# Editing an antibody against an OmpR/PhoB-type domain

The target is an OmpR/PhoB-type domain-containing protein from Actinomycetota.

Target sequence: MIVGEHKKMSSTTSGLSPQEHAVYSVLETHKGRVVSRYNLVREAQLTELSDRRCDALISAIRGHLGSDRIVTVRRRGWMLTD

Starting antibody Fv, numbered sequentially along each chain: VH: QVQLQQSGPELVRPGASVKMSCKASGYTSTSQNMHWVKQRPGQALEWIGMIDSSAGLITLNQKFRGKATLNVDKSSNTAYMQLSSLTSEDSAVYYCARGVIALRYWGQGTTLTVSS VL: DIQMTQSPASLSASVGETVTITCRASENIEDNLTWYQQKQGKSPQLLVYNVKILDEGVPSRFSGSGSGTQFSLKINSLQPEDFGGYFCQHLWSSPVTFGGGTKLEVK

A model of the two together, with the target as the first chain:
């Protein structure tokens, strides 16, 4: 599926799930700063989730935003860019 | 302690719009998801949608697209839901609720009666 | 949409009995199943989340089990305050959906 690289987030039901929404909100709060896996999960109130689920949530958010909007910083975490 | 205080009951005519509120206090988390849920007697609860007050991101149940509009006012820590083009099918108790893995905090409900 | 099918819709029991309520999801939701209690005229209250984790203050006579698509809420040794409504929910995907509810009544 091809979505524009800088697609504005939609408010429709095809949008983010509650867990994806929570992860996105943490990244948005810290836009431009790297958020560690530990802090991301803790701030999103998802501490009971596996690392695999966390990676899946990031991947789903990338599908909605375009691949450039979330940068993986190896061994550090993730960062939402403009 | 998180508490969610909803606006009072509404009695309105068909075709009108109504705006109800949900004010949060005692907040301690960065997650800001506010959910809205409809409950009619004898029917399953229906999820209307959610809004993130920090990022302003909205996700609506497709069933409520065009019916419900969600907003927040960050300065007053208050979420709003507007329901438009009201019919008798919109008569229900409406809840706001907060949570991510589970909806842990619920408002007391706003009763909407649409009467001709 | 993930359909949540809850049974029974109504259940009569006496204080001291043990009851079980079930919930089936139409798709695999892993452990993302939540149980609520709702007394007549009151807001829902969280009981169990992630299938089996009791919320703070919930008595240990409540227990949840299951995974994937099949889930149960068990109430051991019913107390008078346990009568009321119960429903399941997932927050796995959009839209969020609820089970149809179970009305637990005193026999």
């Amino acid at each position: 599926m091809i979505v524009g690289e800088h697609k504005k987030m939609s408010s429709t039901t095809s949008g983010l799930s509650p867990q994806e929404h929570a992860v996105y909100s943490v990244l948005e709060t810290h836009k431009g700063r790297v958020v560690s896996r530990y802090n991301l999960v803790r701030e999103a109130q998802l501490t009971e989730l596996s690392d695999r689920r966390c990676d899946a949530l990031i991947s789903a958010i990338r599908g909605h935003l375009g691949s450039d909007r979330i940068v993986t910083v190896r061994r550090r975490g993730w960062m939402l860019t403009d | 302690q998180v508490q969610l205080q909803q606006s009072g009951p509404e009695l309105v005519r068909p075709g009108a719009s109504v705006k109800m509120s949900c004010k949060a206090s005692g907040y301690t988390s960065t997650s800001q998801n506010m959910h809205w849920v409809k409950q009619r007697p004898g029917q399953a609860l229906e999820w209307i949608g959610m809004i993130d007050s920090s990022a302003g991101l909205i996700t609506l149940n497709q069933k409520f697209r065009g019916k419900a509009t969600l907003n927040v006012d960050k300065s007053s820590n208050t979420a709003y839901m507007q329901l438009s083009s009201l019919t008798s099918e919109d008569s229900a108790v409406y809840y706001c609720a907060r949570g991510v893995i589970a909806l842990r905090y619920w408002g007391q409900g706003t009763t909407l009666t649409v009467s001709s | 949409d993930i359909q949540m099918t809850q049974s029974p819709a109504s259940l009569s029991a006496s204080v001291g009995e043990t009851v079980t309520i079930t919930c089936r999801a139409s798709e695999n939701i892993e452990d993302n199943l939540t149980w609520y209690q709702q007394k007549q005229g009151k807001s829902p209250q969280l009981l169990v989340y992630n299938v089996k984790i009791l919320d703070e203050g919930v008595p240990s006579r409540f227990s949840g089990s299951g995974s994937g698509t099949q889930f149960s809420l068990k109430i051991n040794s019913l107390q008078p305050e346990d009568f009321g409504g119960y429903f399941c929910q997932h927050l796995w995907s959009s839209p969020v959906t609820f089970g149809g509810g179970t009305k637990l009544e005193v026999k």

All structures, and all verdicts on whether an edit helps, harms or preserves binding, are computed rather than measured.

## Heavy L57K and light W92F

Q: True or false: relative to the starting design, heavy L57K with light W92F is predicted to favor binding.

A: False; predicted binding is far worse, so the start remains the working design. Heavy Leu57 in CDR-H2 packs against target His21 and Tyr24, and light Trp92 in CDR-L3 against target Arg53. The variant has no reliable pose. Losing either large nonpolar surface could be responsible.

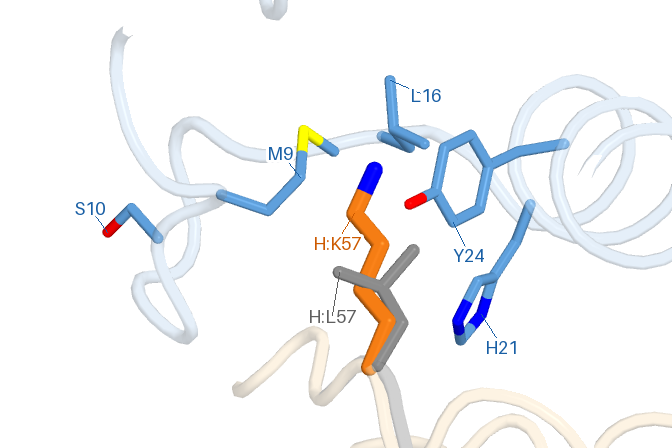
Heavy L57K laid onto the earlier pose near target His21 and Tyr24, with the old side chain gray, the new orange and target residues blue. Throughout, dashed lines are the polar contacts of just the one model drawn; the text counts only contacts that most of the models share.

## Light S94K and V96L

Q: Following light S94K and V96L, how does modelled binding compare with the working design?

A: It is far worse, and both edits are dropped. In CDR-L3, Ser94 grazes target Gly15 to Ser17, while Val96 rests on target Pro18. No dependable pose emerges with the larger side chains, perhaps because space is tight.

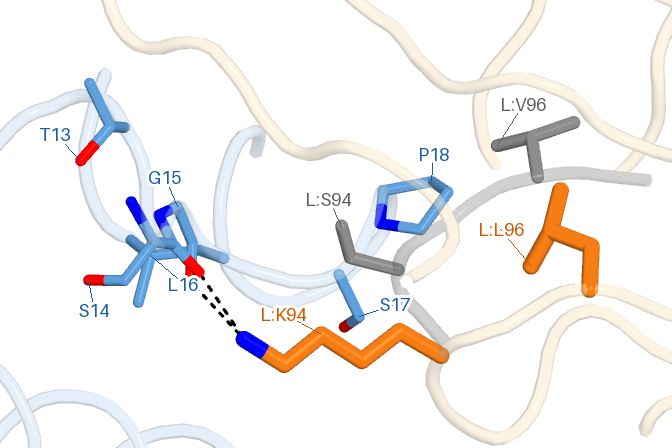
Light S94K and V96L beside target Gly15 to Pro18.

## Heavy S31K and A55S

Q: Predict the consequence of heavy S31K and A55S for target engagement.

A: Probably no change, so the working design stands. Position 31 in CDR-H1 trades a faint touch on target Gln45 for one on Thr29. Position 55 in CDR-H2 leaves target Tyr24 and merely brushes Glu28. Neither new polar group finds a firm partner.

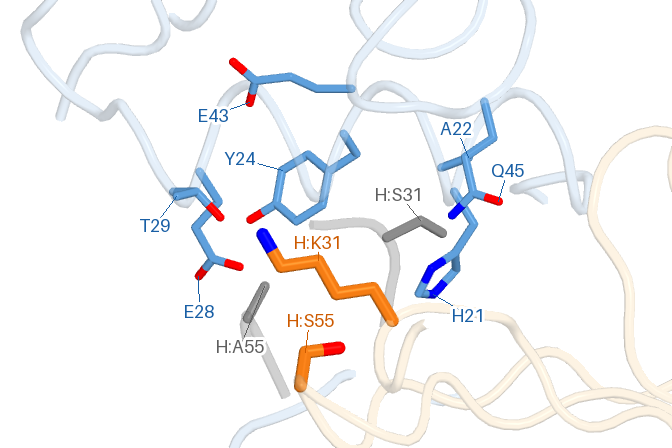
Heavy A55S and S31K near target Tyr24, Glu28, Thr29 and Gln45.

## Heavy N33T and M50V

Q: Label heavy N33T with M50V as a predicted gain, loss or neutral for binding.

A: Neutral, and neither is kept. Thr33 loses Asn33's slight contacts with the target helix. In CDR-H2, Val50 retains target His21 but lacks methionine's reach to Ser17 and Pro18, which appears dispensable here.

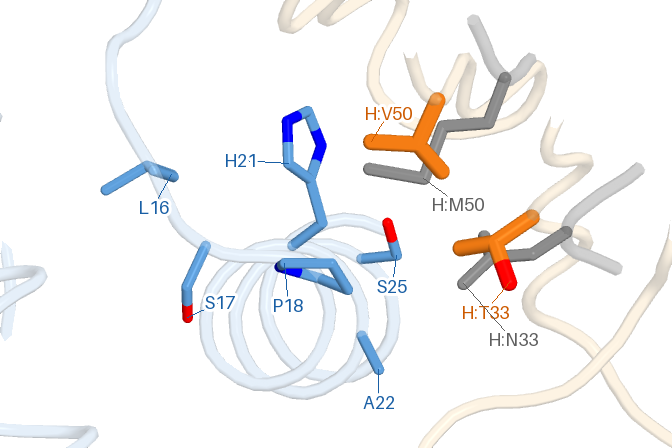
Heavy M50V and N33T near target Ser17, Pro18 and His21.

## Heavy I101V and light L91A

Q: True or false: heavy I101V with light L91A is expected to favor binding.

A: True, and this becomes the working design. Heavy position 101 in CDR-H3 moves from target Leu46 to Gln19, while light Ala91 keeps leucine's contact with target Pro18. Smaller side chains may let the helix tip settle between the chains, though neither edit is tested alone.

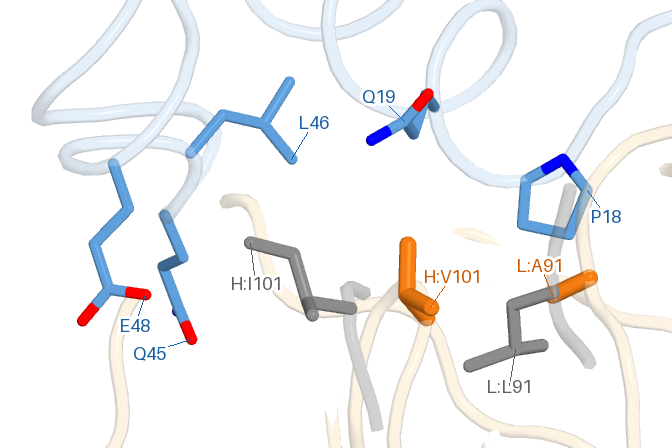
Heavy I101V and light L91A around target Pro18, Gln19 and Leu46.

## Heavy L57D and light E30D

Q: After heavy L57D and light E30D, how does predicted binding compare?

A: It is far worse, and the pair is discarded. Heavy Leu57 covers target Met9, His21 and Tyr24, and light Glu30 in CDR-L1 forms a salt bridge with target Arg53. The variant yields no trustworthy pose. Aspartate plausibly makes a poor substitute for leucine against those rings.

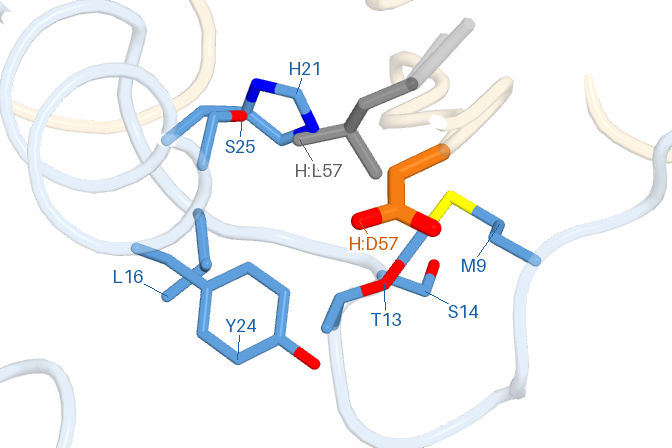
Heavy L57D near target Met9, His21 and Tyr24.

## Heavy N33K and L57I

Q: What do heavy N33K and L57I predict for target engagement?

A: Probably far weaker engagement, so both are dropped. Asn33 hydrogen-bonds to the backbone of target Pro18, and Leu57 lies on target His21 and Tyr24. Again no pose is convincing. Isoleucine stays nonpolar, so leucine's shape may matter, but the long, charged lysine could equally be responsible.

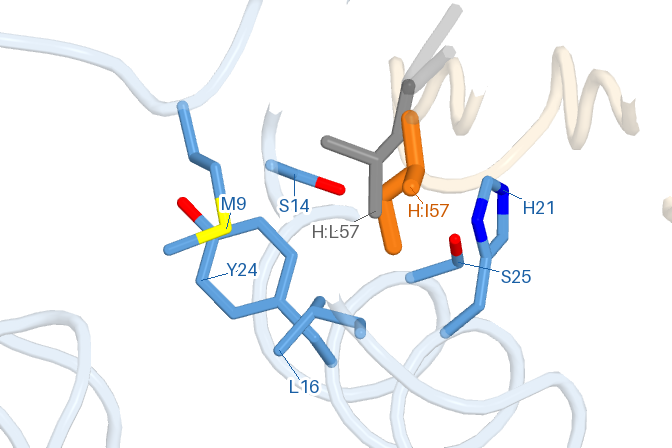
Heavy L57I laid onto the earlier pose near target His21 and Tyr24.

## Heavy N33R and light Y49Q

Q: Is heavy N33R with light Y49Q a computed gain, loss or neutral for binding?

A: A loss, and it is set aside. Heavy Arg33 touches target Ala22, giving up asparagine's hold on Pro18 and His21. Light framework position 49 loses its faint contact with target Glu48, and the pose shifts. Long cations may fit heavy 33 poorly.

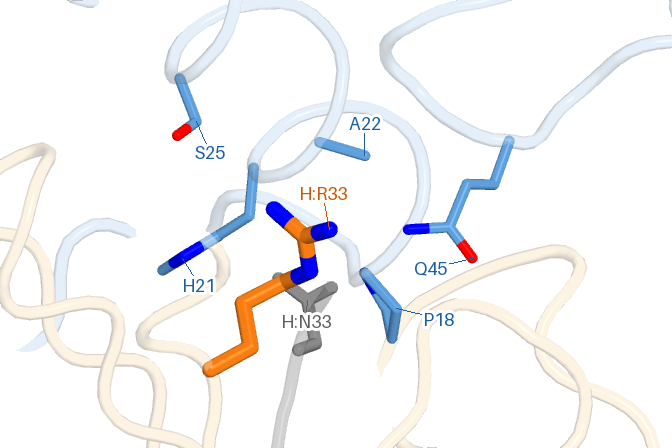
Heavy N33R near target Pro18, His21 and Ala22.

## Heavy I58H and light E30D

Q: True or false: heavy I58H with light E30D is predicted to favor binding.

A: False; predicted binding is about the same, and neither is kept. In a shifted pose, heavy His58 in CDR-H2 hydrogen-bonds along target Ser11 to Ser14, a loop isoleucine only skims. The shorter light Asp30 loses the salt bridge to target Arg53. These effects may cancel.

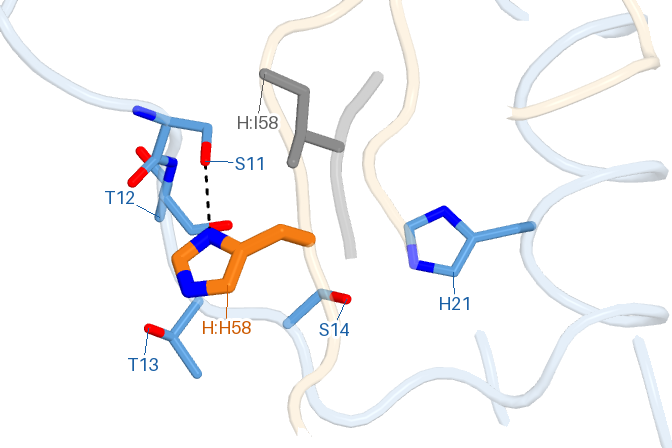
Heavy I58H alongside target Ser11 to Ser14.

## Heavy V100F and light D31N

Q: Following heavy V100F and light D31N, how does modelled binding compare?

A: It is better, and both enter the working design. The pose shifts. Heavy Val100 in CDR-H3 touches target Gln19 and Ala22, whereas Phe100 spans Ala22, Ser25, Val26 and Glu43 to Gln45, apparently filling a hollow between helices. Light position 31, previously unengaged, now hydrogen-bonds to the backbone of target Thr47. Either edit may contribute.

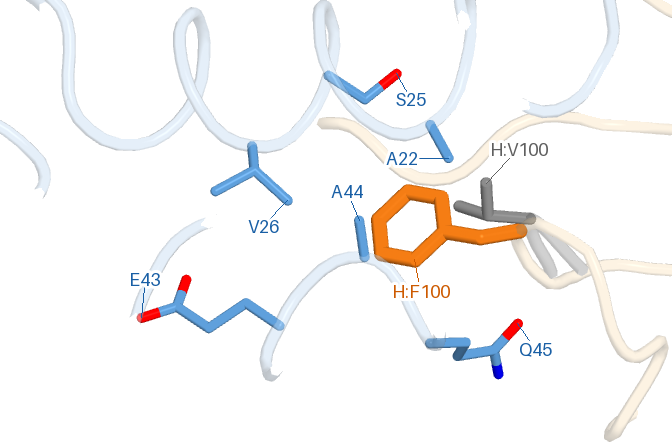
Heavy V100F near target Ala22, Val26 and Ala44, with the old binder laid onto the new pose.

## Light A91L and W92F

Q: Predict how light A91L and W92F affect target engagement.

A: Probably far weaker engagement, so neither stays. Leu91 keeps target Pro18 and adds Gln19, but Phe92 loses tryptophan's packing and backbone hydrogen bond with target Arg53. Both variants carrying W92F fare badly, suggesting that arginine prefers the broader ring, although restored bulk at 91 may also hurt.

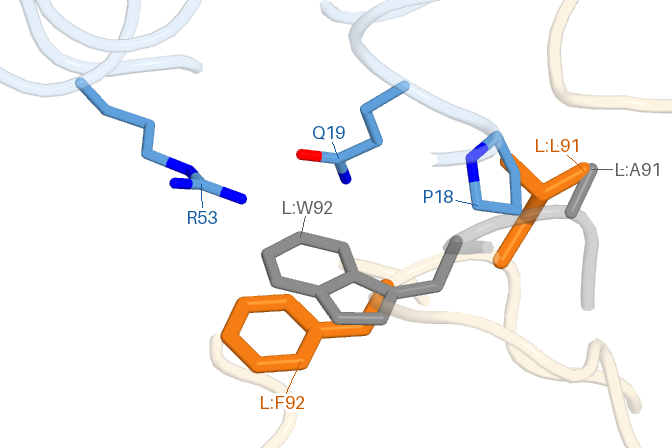
Light A91L and W92F near target Pro18, Gln19 and Arg53.

## Heavy S31Q and N33L

Q: Label heavy S31Q with N33L as an expected gain, loss or neutral for binding.

A: Neutral, leaving the working design unchanged. Gln31 forfeits serine's hydrogen bonds to target Ser25 and Thr29. Leu33 exchanges a hydrogen bond to target Ser25 for packing on His21. New bonds from light Glu30 to target Ser50 may compensate.

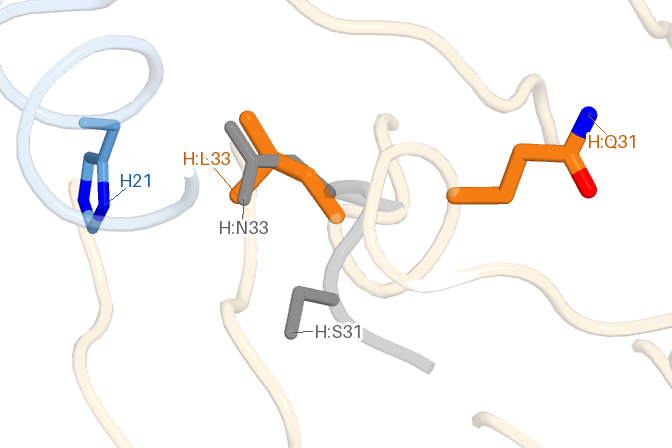
Heavy N33L and S31Q with target His21, the old binder laid onto the new pose.

## Heavy A55S and light D55G

Q: True or false: heavy A55S with light D55G is expected to favor binding.

A: True, and both are carried forward. Heavy Ser55 keeps alanine's packing on target Tyr24 and adds a hydrogen bond to it. Light position 55 in CDR-L2 has no lasting target contact before or after, so any effect is presumably indirect. A55S brought no gain earlier alongside heavy S31K, so any benefit seems to depend on context.

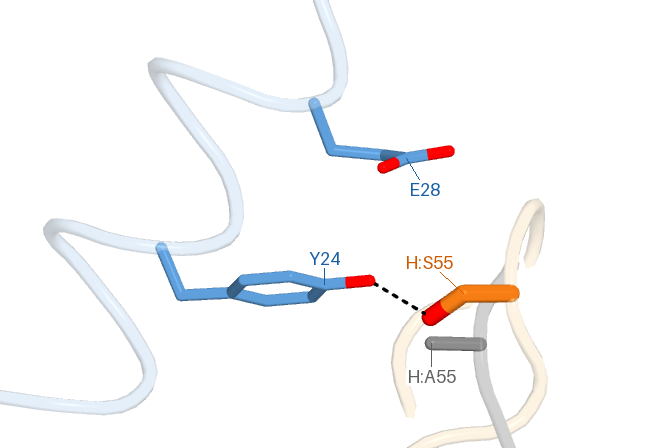
Heavy A55S near target Tyr24 and Glu28.

## Heavy N33P and light P95T

Q: With heavy N33P and light P95T, how does predicted binding compare?

A: It is better, making this the working design. Heavy Pro33 replaces hydrogen bonds to target His21 and Ser25 with packing on Ser25. Light Thr95 in CDR-L3 newly grazes target Pro18, and heavy Trp47 now rests on that proline. Altered loop shapes may improve the fit, but the contacts do not settle why.

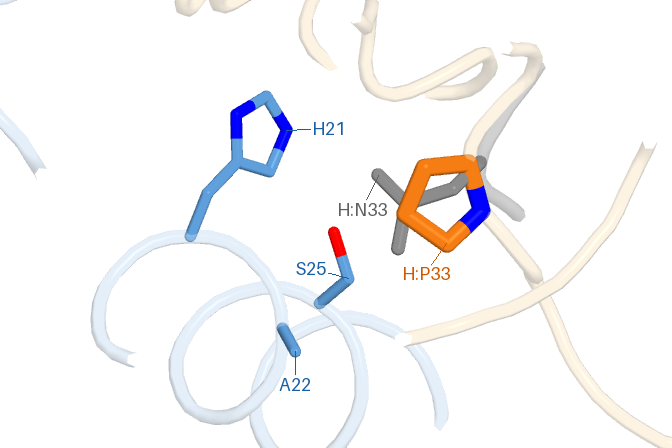
Heavy N33P near target His21, Ala22 and Ser25.

## Heavy I51N and light V96D

Q: Predict the effect of heavy I51N and light V96D on target engagement.

A: Probably far weaker engagement, and both are dropped. Heavy Ile51 in CDR-H2 scarcely reaches target His21, while light Val96 packs against target Pro18. No credible pose remains. Burying a charge against proline is likely costly, and Asn51 might also unsettle its own loop.

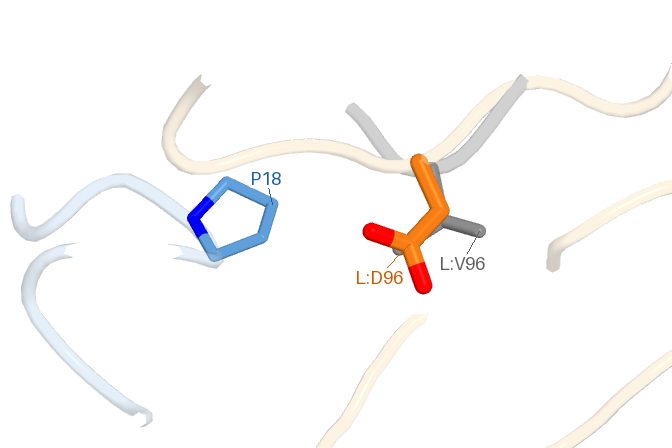
Light V96D laid onto the earlier pose beside target Pro18.

## Heavy S55T and V101M

Q: Do heavy S55T and V101M make a modelled gain, loss or neutral change in binding?

A: A loss, so neither is kept. Thr55 packs against target Tyr24 and Glu28 but loses serine's hydrogen bond to Tyr24. Met101 keeps valine's contacts and adds target Pro18, yet heavy Pro33 and Asp52 lose contacts along the helix. Extra bulk may nudge the antibody out of place.

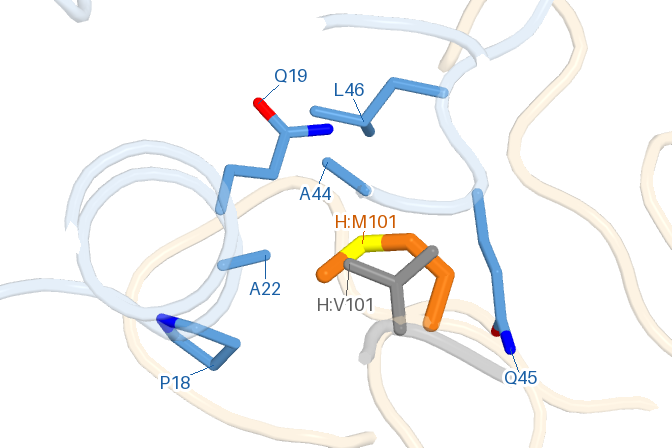
Heavy V101M near target Pro18, Gln19, Gln45 and Leu46.

## Heavy D52Y and F100H

Q: True or false: heavy D52Y with F100H is predicted to favor binding.

A: False; predicted binding is far worse, and the working design stands. Tyr52 in CDR-H2 replaces a charge repulsion with a hydrogen bond to target Glu28, but loses aspartate's bonds to His21 and Ser25. The pose shifts, and His100 keeps only target Ala22 from phenylalanine's broad footprint. That hollow may disfavor a smaller, polar ring.

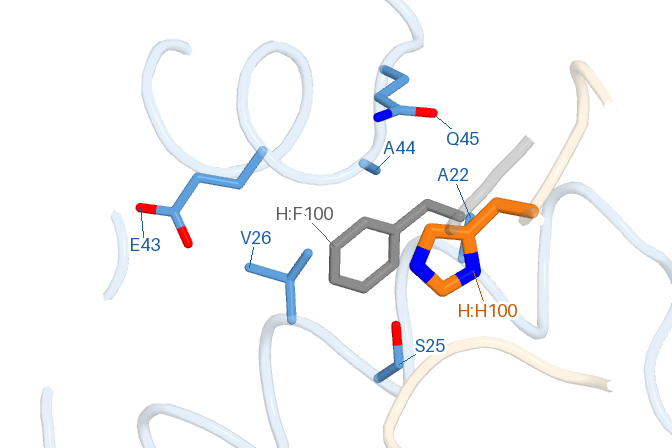
Heavy F100H near target Ala22, Ser25, Val26 and Glu43 to Gln45.

## The resulting design

The best design carries heavy N33P, A55S, V100F and I101V, plus light D31N, D55G, L91A and P95T. It is predicted to bind far better than the start, with a confidently modelled interface.

Final sequence: VH: QVQLQQSGPELVRPGASVKMSCKASGYTSTSQPMHWVKQRPGQALEWIGMIDSSSGLITLNQKFRGKATLNVDKSSNTAYMQLSSLTSEDSAVYYCARGFVALRYWGQGTTLTVSS VL: DIQMTQSPASLSASVGETVTITCRASENIENNLTWYQQKQGKSPQLLVYNVKILGEGVPSRFSGSGSGTQFSLKINSLQPEDFGGYFCQHAWSSTVTFGGGTKLEVK

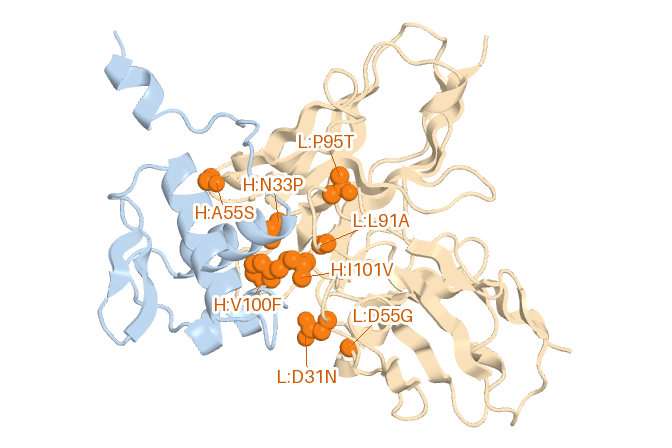
The final complex, with the target pale blue, the binder pale orange and side chains that differ from the start as orange spheres.

## What this target wants

Because the edits come in pairs, these preferences are inferences. The predictions favor nonpolar contact along the target helix running from Pro18 to Thr29. Light Val96 and heavy Trp47 meet Pro18, heavy Leu57 covers His21 and Tyr24, and heavy Phe100 fills the space between Ala22, Val26 and Ala44. Beyond this core, light Trp92 offers a broad ring to target Arg53.

They also favor compact side chains at heavy 33, heavy 101 and light 91, with small polar partners nearby: heavy Asp52 for target Ser25, heavy Ser55 for Tyr24 and light Asn31 for the Thr47 backbone.

The predictions disfavor variants that replace heavy Leu57, light Trp92 or light Val96, even conservatively, as well as those with long cations at heavy 33 or histidine at heavy 100. Added contacts are not enough when the fit elsewhere suffers.